Designing a minibinder against a helix-turn-helix domain protein

An arginine projects from a helix of the target, a helix-turn-helix domain protein from Burkholderiales genera incertae sedis, offering a long stem for packing and a charged tip for pairing. Facing it is an 87-residue minibinder. Every structure and binding outcome here is computed, not measured.

Target sequence: MSMLTTVYLIERYGLRLSMEQLAQVLGLAVATLHARIARGELGIPTYVDGKMRFADVRDVAEYLDIKRQEAQDALHAH

Starting binder: GKSIILESEDYILTVFEMEDGKVFLVLEEKDDPAGKNAQVFRLEPENPSAEEYRLIIEEAKRIMERVNGSLEGVTITLSKDLAELLQ

Here is the predicted structure of the unmutated complex.
């Protein structure tokens, strides 16, 4: 499941996403994304390389799969 | 990293220093999960000193007080790195 999402994201963004690309994927303003990282409130691991921050595409795909599963679970609970 | 979080029932204000030394202040409404109404300010200077951070904290408090109506019930959290700088 997450492998198909991962392949899709790799074709679009490569092996890692910049914070601008991650914000686009998540539907957040870039500054809001950074504020949430600063607060420890982002559920996606990020790392610094040079003076830029990235997320591994596999971690982004896993996050999206978790959110999809949460939505499916909420639908069935009600 | 160096950050400041002011939080009320309705608002959260985050000041954070980026890896390149740029400093931002982001004001969000708690009922705005996509951040559509977030207000973003870039602060000067880059790589602030302890004294400059003390001024930034006071400015953040003024902004939060204006939008929240008071500082009553507002929590203020400093990151470990910033708390160490201000000791």
């Amino acid at each position: 499941m997450s492998m198909l999402t991962t392949v899709y994201l790799i074709e679009r963004y490569g092996l890692r996403l910049s914070m601008e690309q991650l914000a686009q994927v998540l539907g957040l303003a870039v500054a809001t994304l950074h504020a949430r990282i600063a607060r420890g409130e982002l559920g996606i691991p990020t790392y610094v390389d040079g003076k830029m921050r990235f997320a591994d595409v596999r971690d982004v795909a896993e996050y999206l799969d978790i959110k999809r599963q949460e939505a499916q679970d909420a639908l069935h609970a009600h | 990293g160096k950050s400041i979080i002011l939080e009320s029932e309705d608002y959260i204000l985050t000041v954070f220093e980026m890896e390149d030394g740029k400093v931002f202040l982001v004001l969000e409404e708690k009922d705005d999960p996509a951040g559509k109404n977030a207000q973003v300010f870039r602060l000067e200077p880059e790589n602030p000193s302890a004294e400059e951070y003390r001024l930034i904290i006071e400015e953040a408090k003024r902004i939060m007080e204006r939008v929240n109506g008071s500082l009553e019930g507002v929590t203020i959290t400093l990151s470990k790195d910033l708390a160490e700088l201000l000791q």

That arginine, R39, meets binder residues I5, I12, T14 and E28, while the binder's strands also cover target A31, H34, A35 and A38. Mutations are always in the binder, and each variant is built on and compared with the best design so far, the incumbent.

The first variant is T14Y/D20W. Strand residue T14 rests on target A35 and hydrogen-bonds to R39, while loop residue D20 grazes target K51. Adding these mutations should make binding far weaker. No reliable complex emerges, and either bulky ring could be responsible.

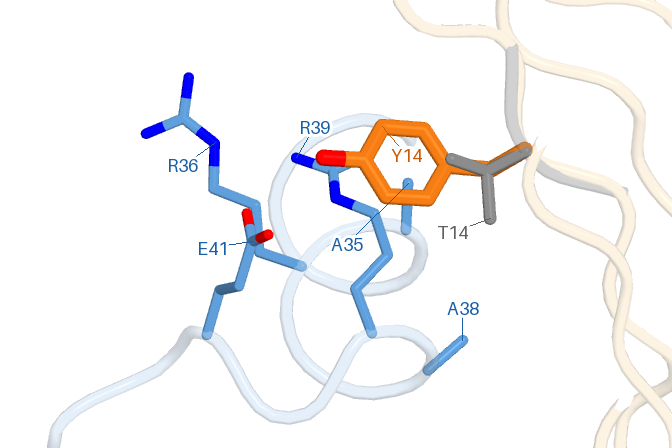
T14Y overlaid on the earlier pose near target A35, A38 and R39, with the old side chain gray, the new one orange and target residues blue. Only one of the repeated predictions is pictured each time, with dashes for its possible hydrogen bonds; some don't hold up in repeat predictions, and the text doesn't count them.

T14I changes the same threonine alone. With it, the binder is predicted to hold the target far less firmly, and its placement is uncertain. Isoleucine keeps threonine's branching but is larger and lacks the hydroxyl, suggesting that small size, the hydrogen bond or both matter.

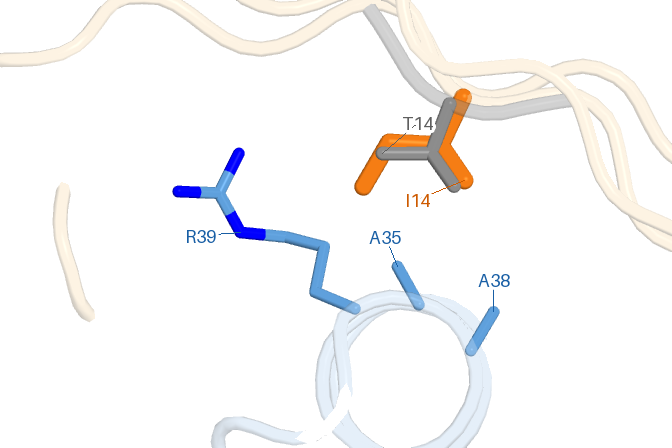
T14I beside target A35, A38 and R39.

E19Q/D20E/E28V/A38M replaces two salt-bridging residues, E19 (paired with target R53) and E28 (with target R36 and R39), plus loop residues that brush target K51 and T32. This sequence is expected to bind far more loosely. It has no dependable pose, plausibly because of the lost charge pairs, though no mutation is isolated.

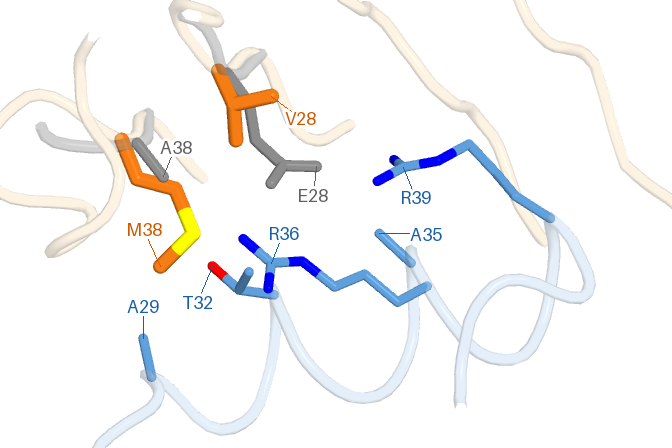
E28V and A38M overlaid on the earlier pose near target T32, R36 and R39.

F16Y/F24Y/E29L/V40P alters the strands. F16 lies against target H34, A35 and A38, and V40 against target A31; the others make no lasting contact. The set falls far below the incumbent in predicted binding. Docking is uncertain; proline may disrupt its strand, or the added hydroxyl at position 16 may fit poorly.

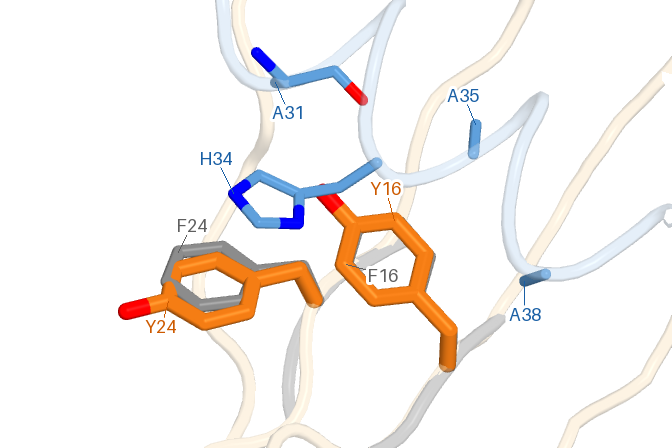
F16Y and F24Y overlaid on the earlier pose near target A31, H34, A35 and A38.

I57A trims a residue in the binder's first helix that has no steady target partner. Adding it should make binding tighter, and it is carried forward. The alanine has no partner either, so contacts do not explain the gain.

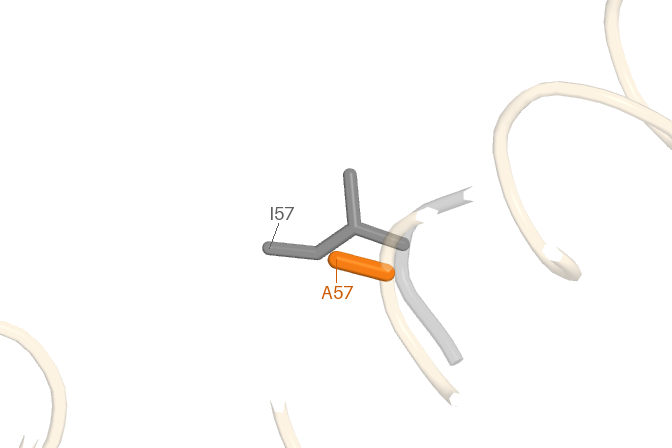
I57A, with no target residue close enough to draw.

P33D replaces a loop proline whose backbone hydrogen-bonds to target R36. With it, the modelled binder holds on about as firmly, and the incumbent stays. The aspartate makes no regular contact, suggesting that this bond is dispensable.

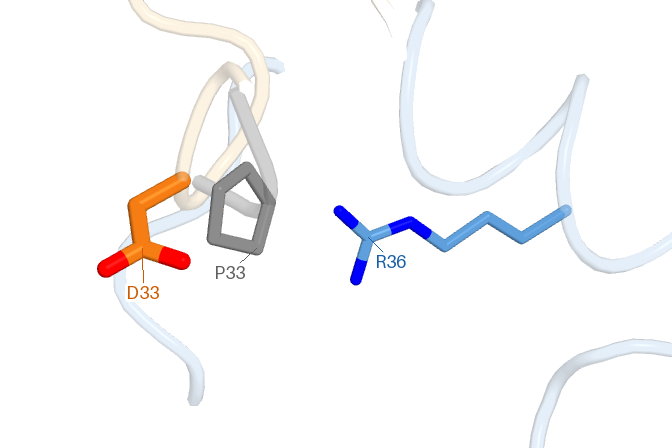
P33D beside target R36.

R42E reverses a charge on the binder's fourth strand, outside the contact surface. The sequence containing it is predicted to bind more tightly and becomes the incumbent. The glutamate gains no contact, though a more negative binder might suit this arginine-rich site at a distance.

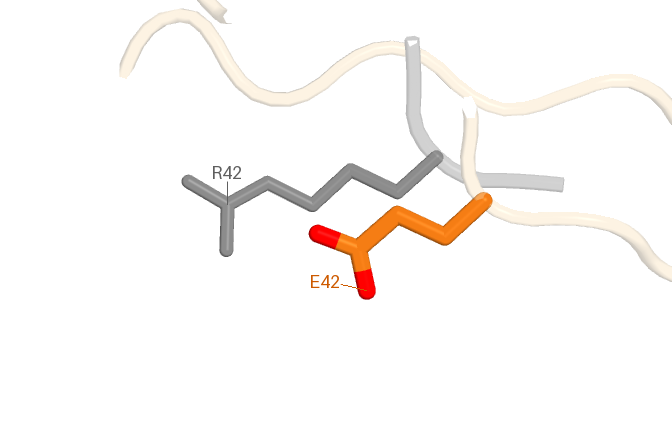
R42E, with no target residue close enough to draw.

In M18Y/E44P/L55R/D81E, only strand residue M18 consistently touches the target, at H34. The set outperforms the incumbent in predicted binding, and all four mutations are kept. Y18 still meets target H34, and the others remain off the interface. An aromatic ring may suit the histidine, but it cannot be given sole credit.

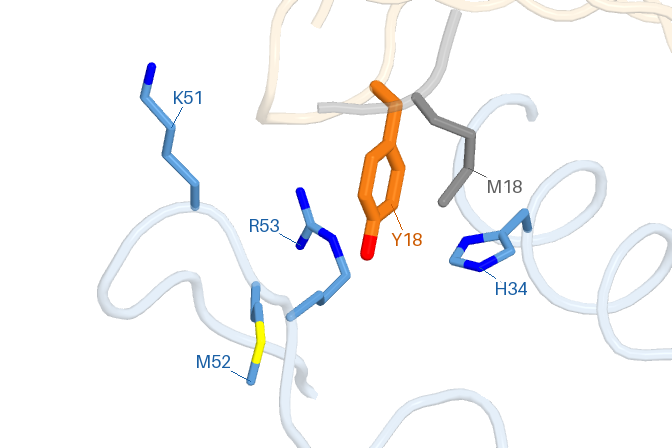
M18Y near target H34, K51, M52 and R53.

E28A removes a strand carboxylate that, in the current incumbent, touches and hydrogen-bonds to target T32 and forms a salt bridge with R39. This mutation should make binding far weaker. No trustworthy pose remains, probably because alanine can supply neither polar interaction.

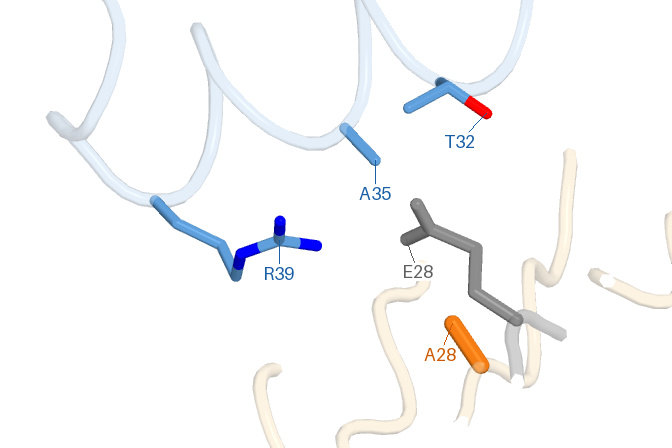
E28A beside target T32, A35 and R39.

E28D keeps that charge on a side chain one carbon shorter. With it, the binder is expected to hold the target far less firmly. Its placement is again uncertain, which suggests that reach matters as well as charge.

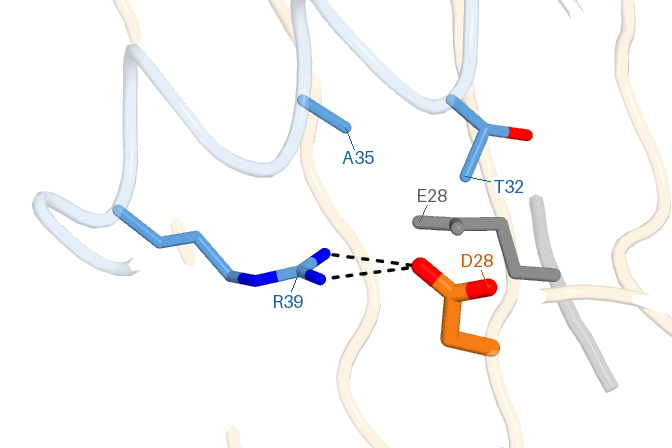
E28D beside target T32, A35 and R39.

S49T adds a methyl group to a loop residue without a steady target contact. This sequence binds with essentially unchanged predicted tightness and is not kept. The threonine likewise stays off the interface.

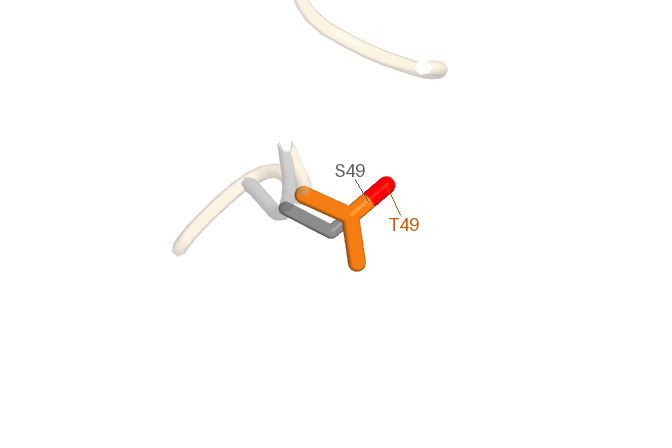
S49T, with no target residue close enough to draw.

E19S/L25A shortens two side chains. Loop residue E19 lies against target V48, K51 and R53, forming a salt bridge with the last, while strand residue L25 has no regular partner. The pair beats the incumbent in computed binding and is carried forward. S19 gives up target R53 but keeps V48 and K51, adding a hydrogen bond to the K51 backbone. Elsewhere, F16 loses target A35 and V40 loses target A31. The new bond may outweigh these losses, although L25A could also contribute.

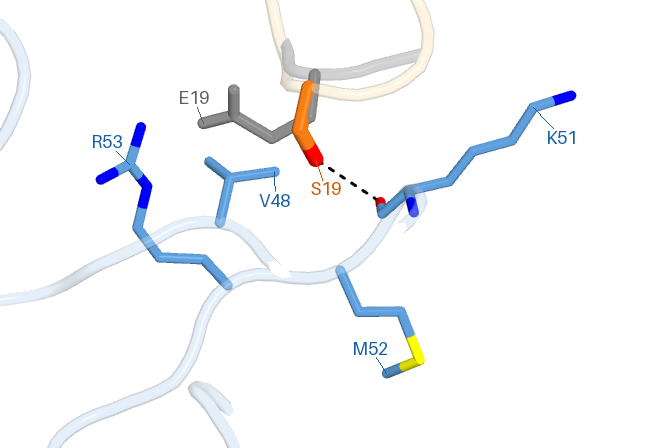
E19S among target V48, K51, M52 and R53.

S19Y/P33Y/A34F/G35T changes that serine and a loop where P33 bonds to target R36, A34 shares a backbone hydrogen bond with target A29, and G35 skims target A29 and T32. Adding the set should make binding far weaker. Y19 keeps the backbone bond and trades target V48 for M52, and binder K36 reaches target G27. However, both loop bonds disappear, E28 loses target T32, and D20 loses its contact with target K51. The added bulk probably displaces the loop.

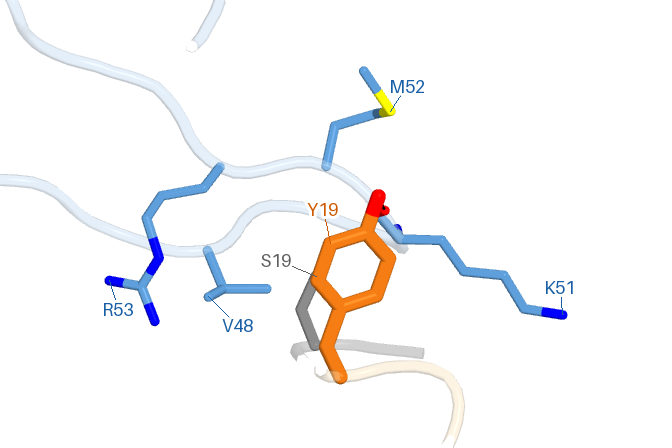
S19Y among target V48, K51, M52 and R53.

F16W/Y18R/E28D/A34E changes both rings on target H34, the glutamate spanning target T32 and R39, and the alanine bonded to target A29. With these, the predicted grip is far less firm. W16 and E34 preserve their contacts, but R18 leaves the histidine, D28 keeps T32 without the salt bridge, and binder S19 and D20 release target K51. This fits the idea that aspartate is too short, though the blame may be shared.

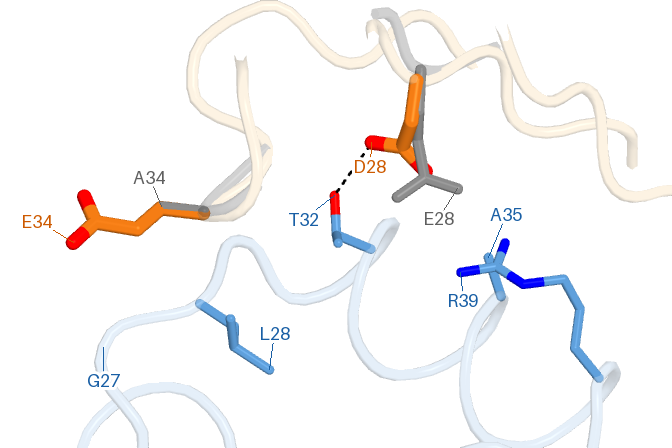
E28D and A34E near target G27, L28, T32 and R39.

E28Y puts a ring in place of the glutamate linking target T32 and R39. The resulting sequence is predicted to bind far more loosely. No convincing complex forms, suggesting that length without charge is also insufficient.

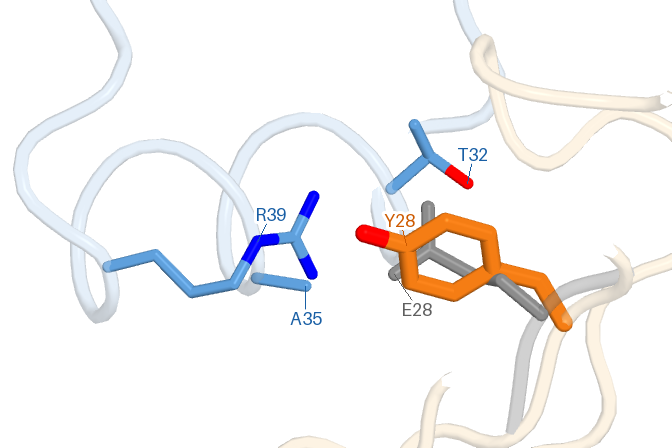
E28Y overlaid on the earlier pose near target T32, A35 and R39.

Y18Q/V26A/E28A/P33E alters strand residue V26, which covers target A31 and A35, along with partners of target H34, T32, R39 and R36. The set trails the incumbent by a wide margin in predicted binding. Its pose is unresolved; E28A alone has that effect, so the other mutations cannot be judged.

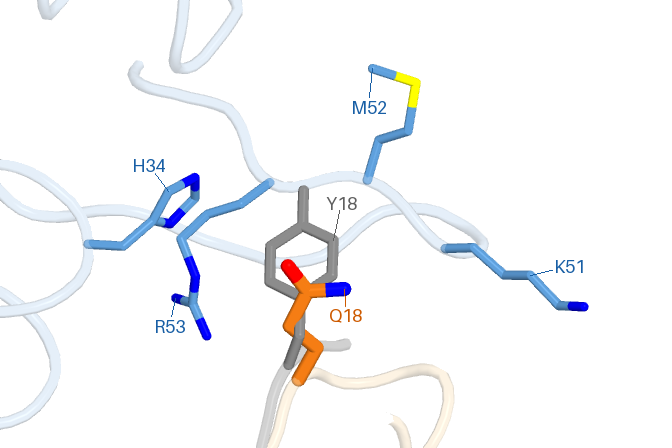
Y18Q overlaid on the earlier pose near target H34, K51, M52 and R53.

G35L enlarges the loop glycine that skims target A29 and T32. Adding it should make binding far weaker. L35 meets target L28 and F16 regains target A35, but E28 loses target T32 and P33 its bond to target R36. Glycine's small size or flexibility probably lets the loop sit properly, and the new packing does not compensate.

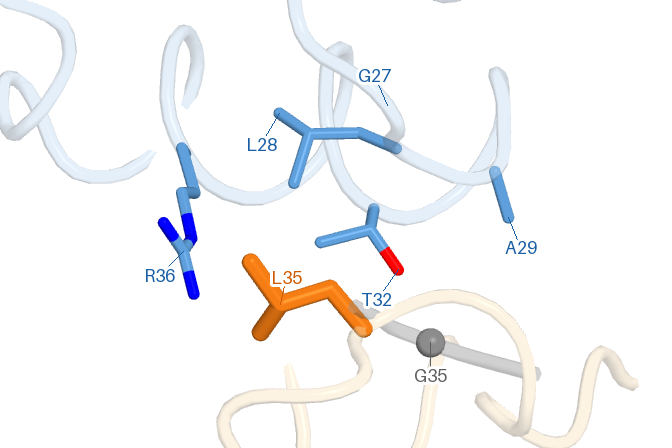
G35L near target L28, A29, T32 and R36.

The best design carries M18Y/E19S/L25A/R42E/E44P/L55R/I57A/D81E and is predicted to bind far better than the start, with a confidently modelled interface.

Final binder: GKSIILESEDYILTVFEYSDGKVFAVLEEKDDPAGKNAQVFELPPENPSAEEYRRIAEEAKRIMERVNGSLEGVTITLSKELAELLQ

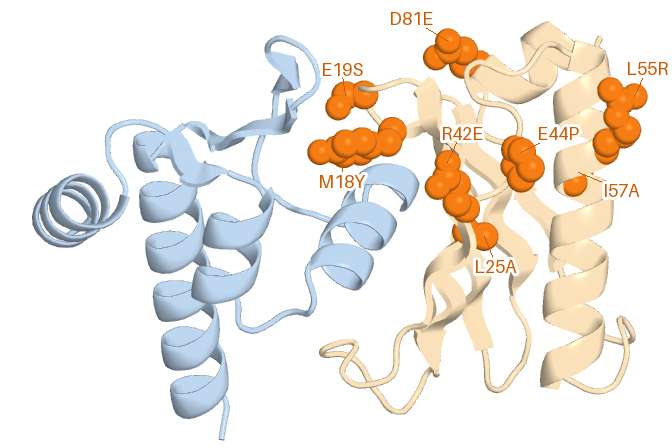
The final complex, with the target pale blue, the binder pale orange and side chains that differ from the start as orange spheres.

The predictions favor a binder that surrounds target R39 with hydrophobic I5 and I12, a small hydrogen-bonding threonine at 14, and a full-length glutamate at 28 that also reaches target T32. Along the same target helix, the best design sets V26 against A31 and A35, and aromatic F16 and Y18 against H34, though these positions are never varied alone. At the edges, compact binder residues bond to the target's backbone, S19 to K51 and A34 to A29, with glycine preferred at binder position 35. Mutations outside the interface, such as I57A and R42E, can also help. The predictions argue against enlarging T14, shortening or neutralizing E28, and crowding the loop around G35.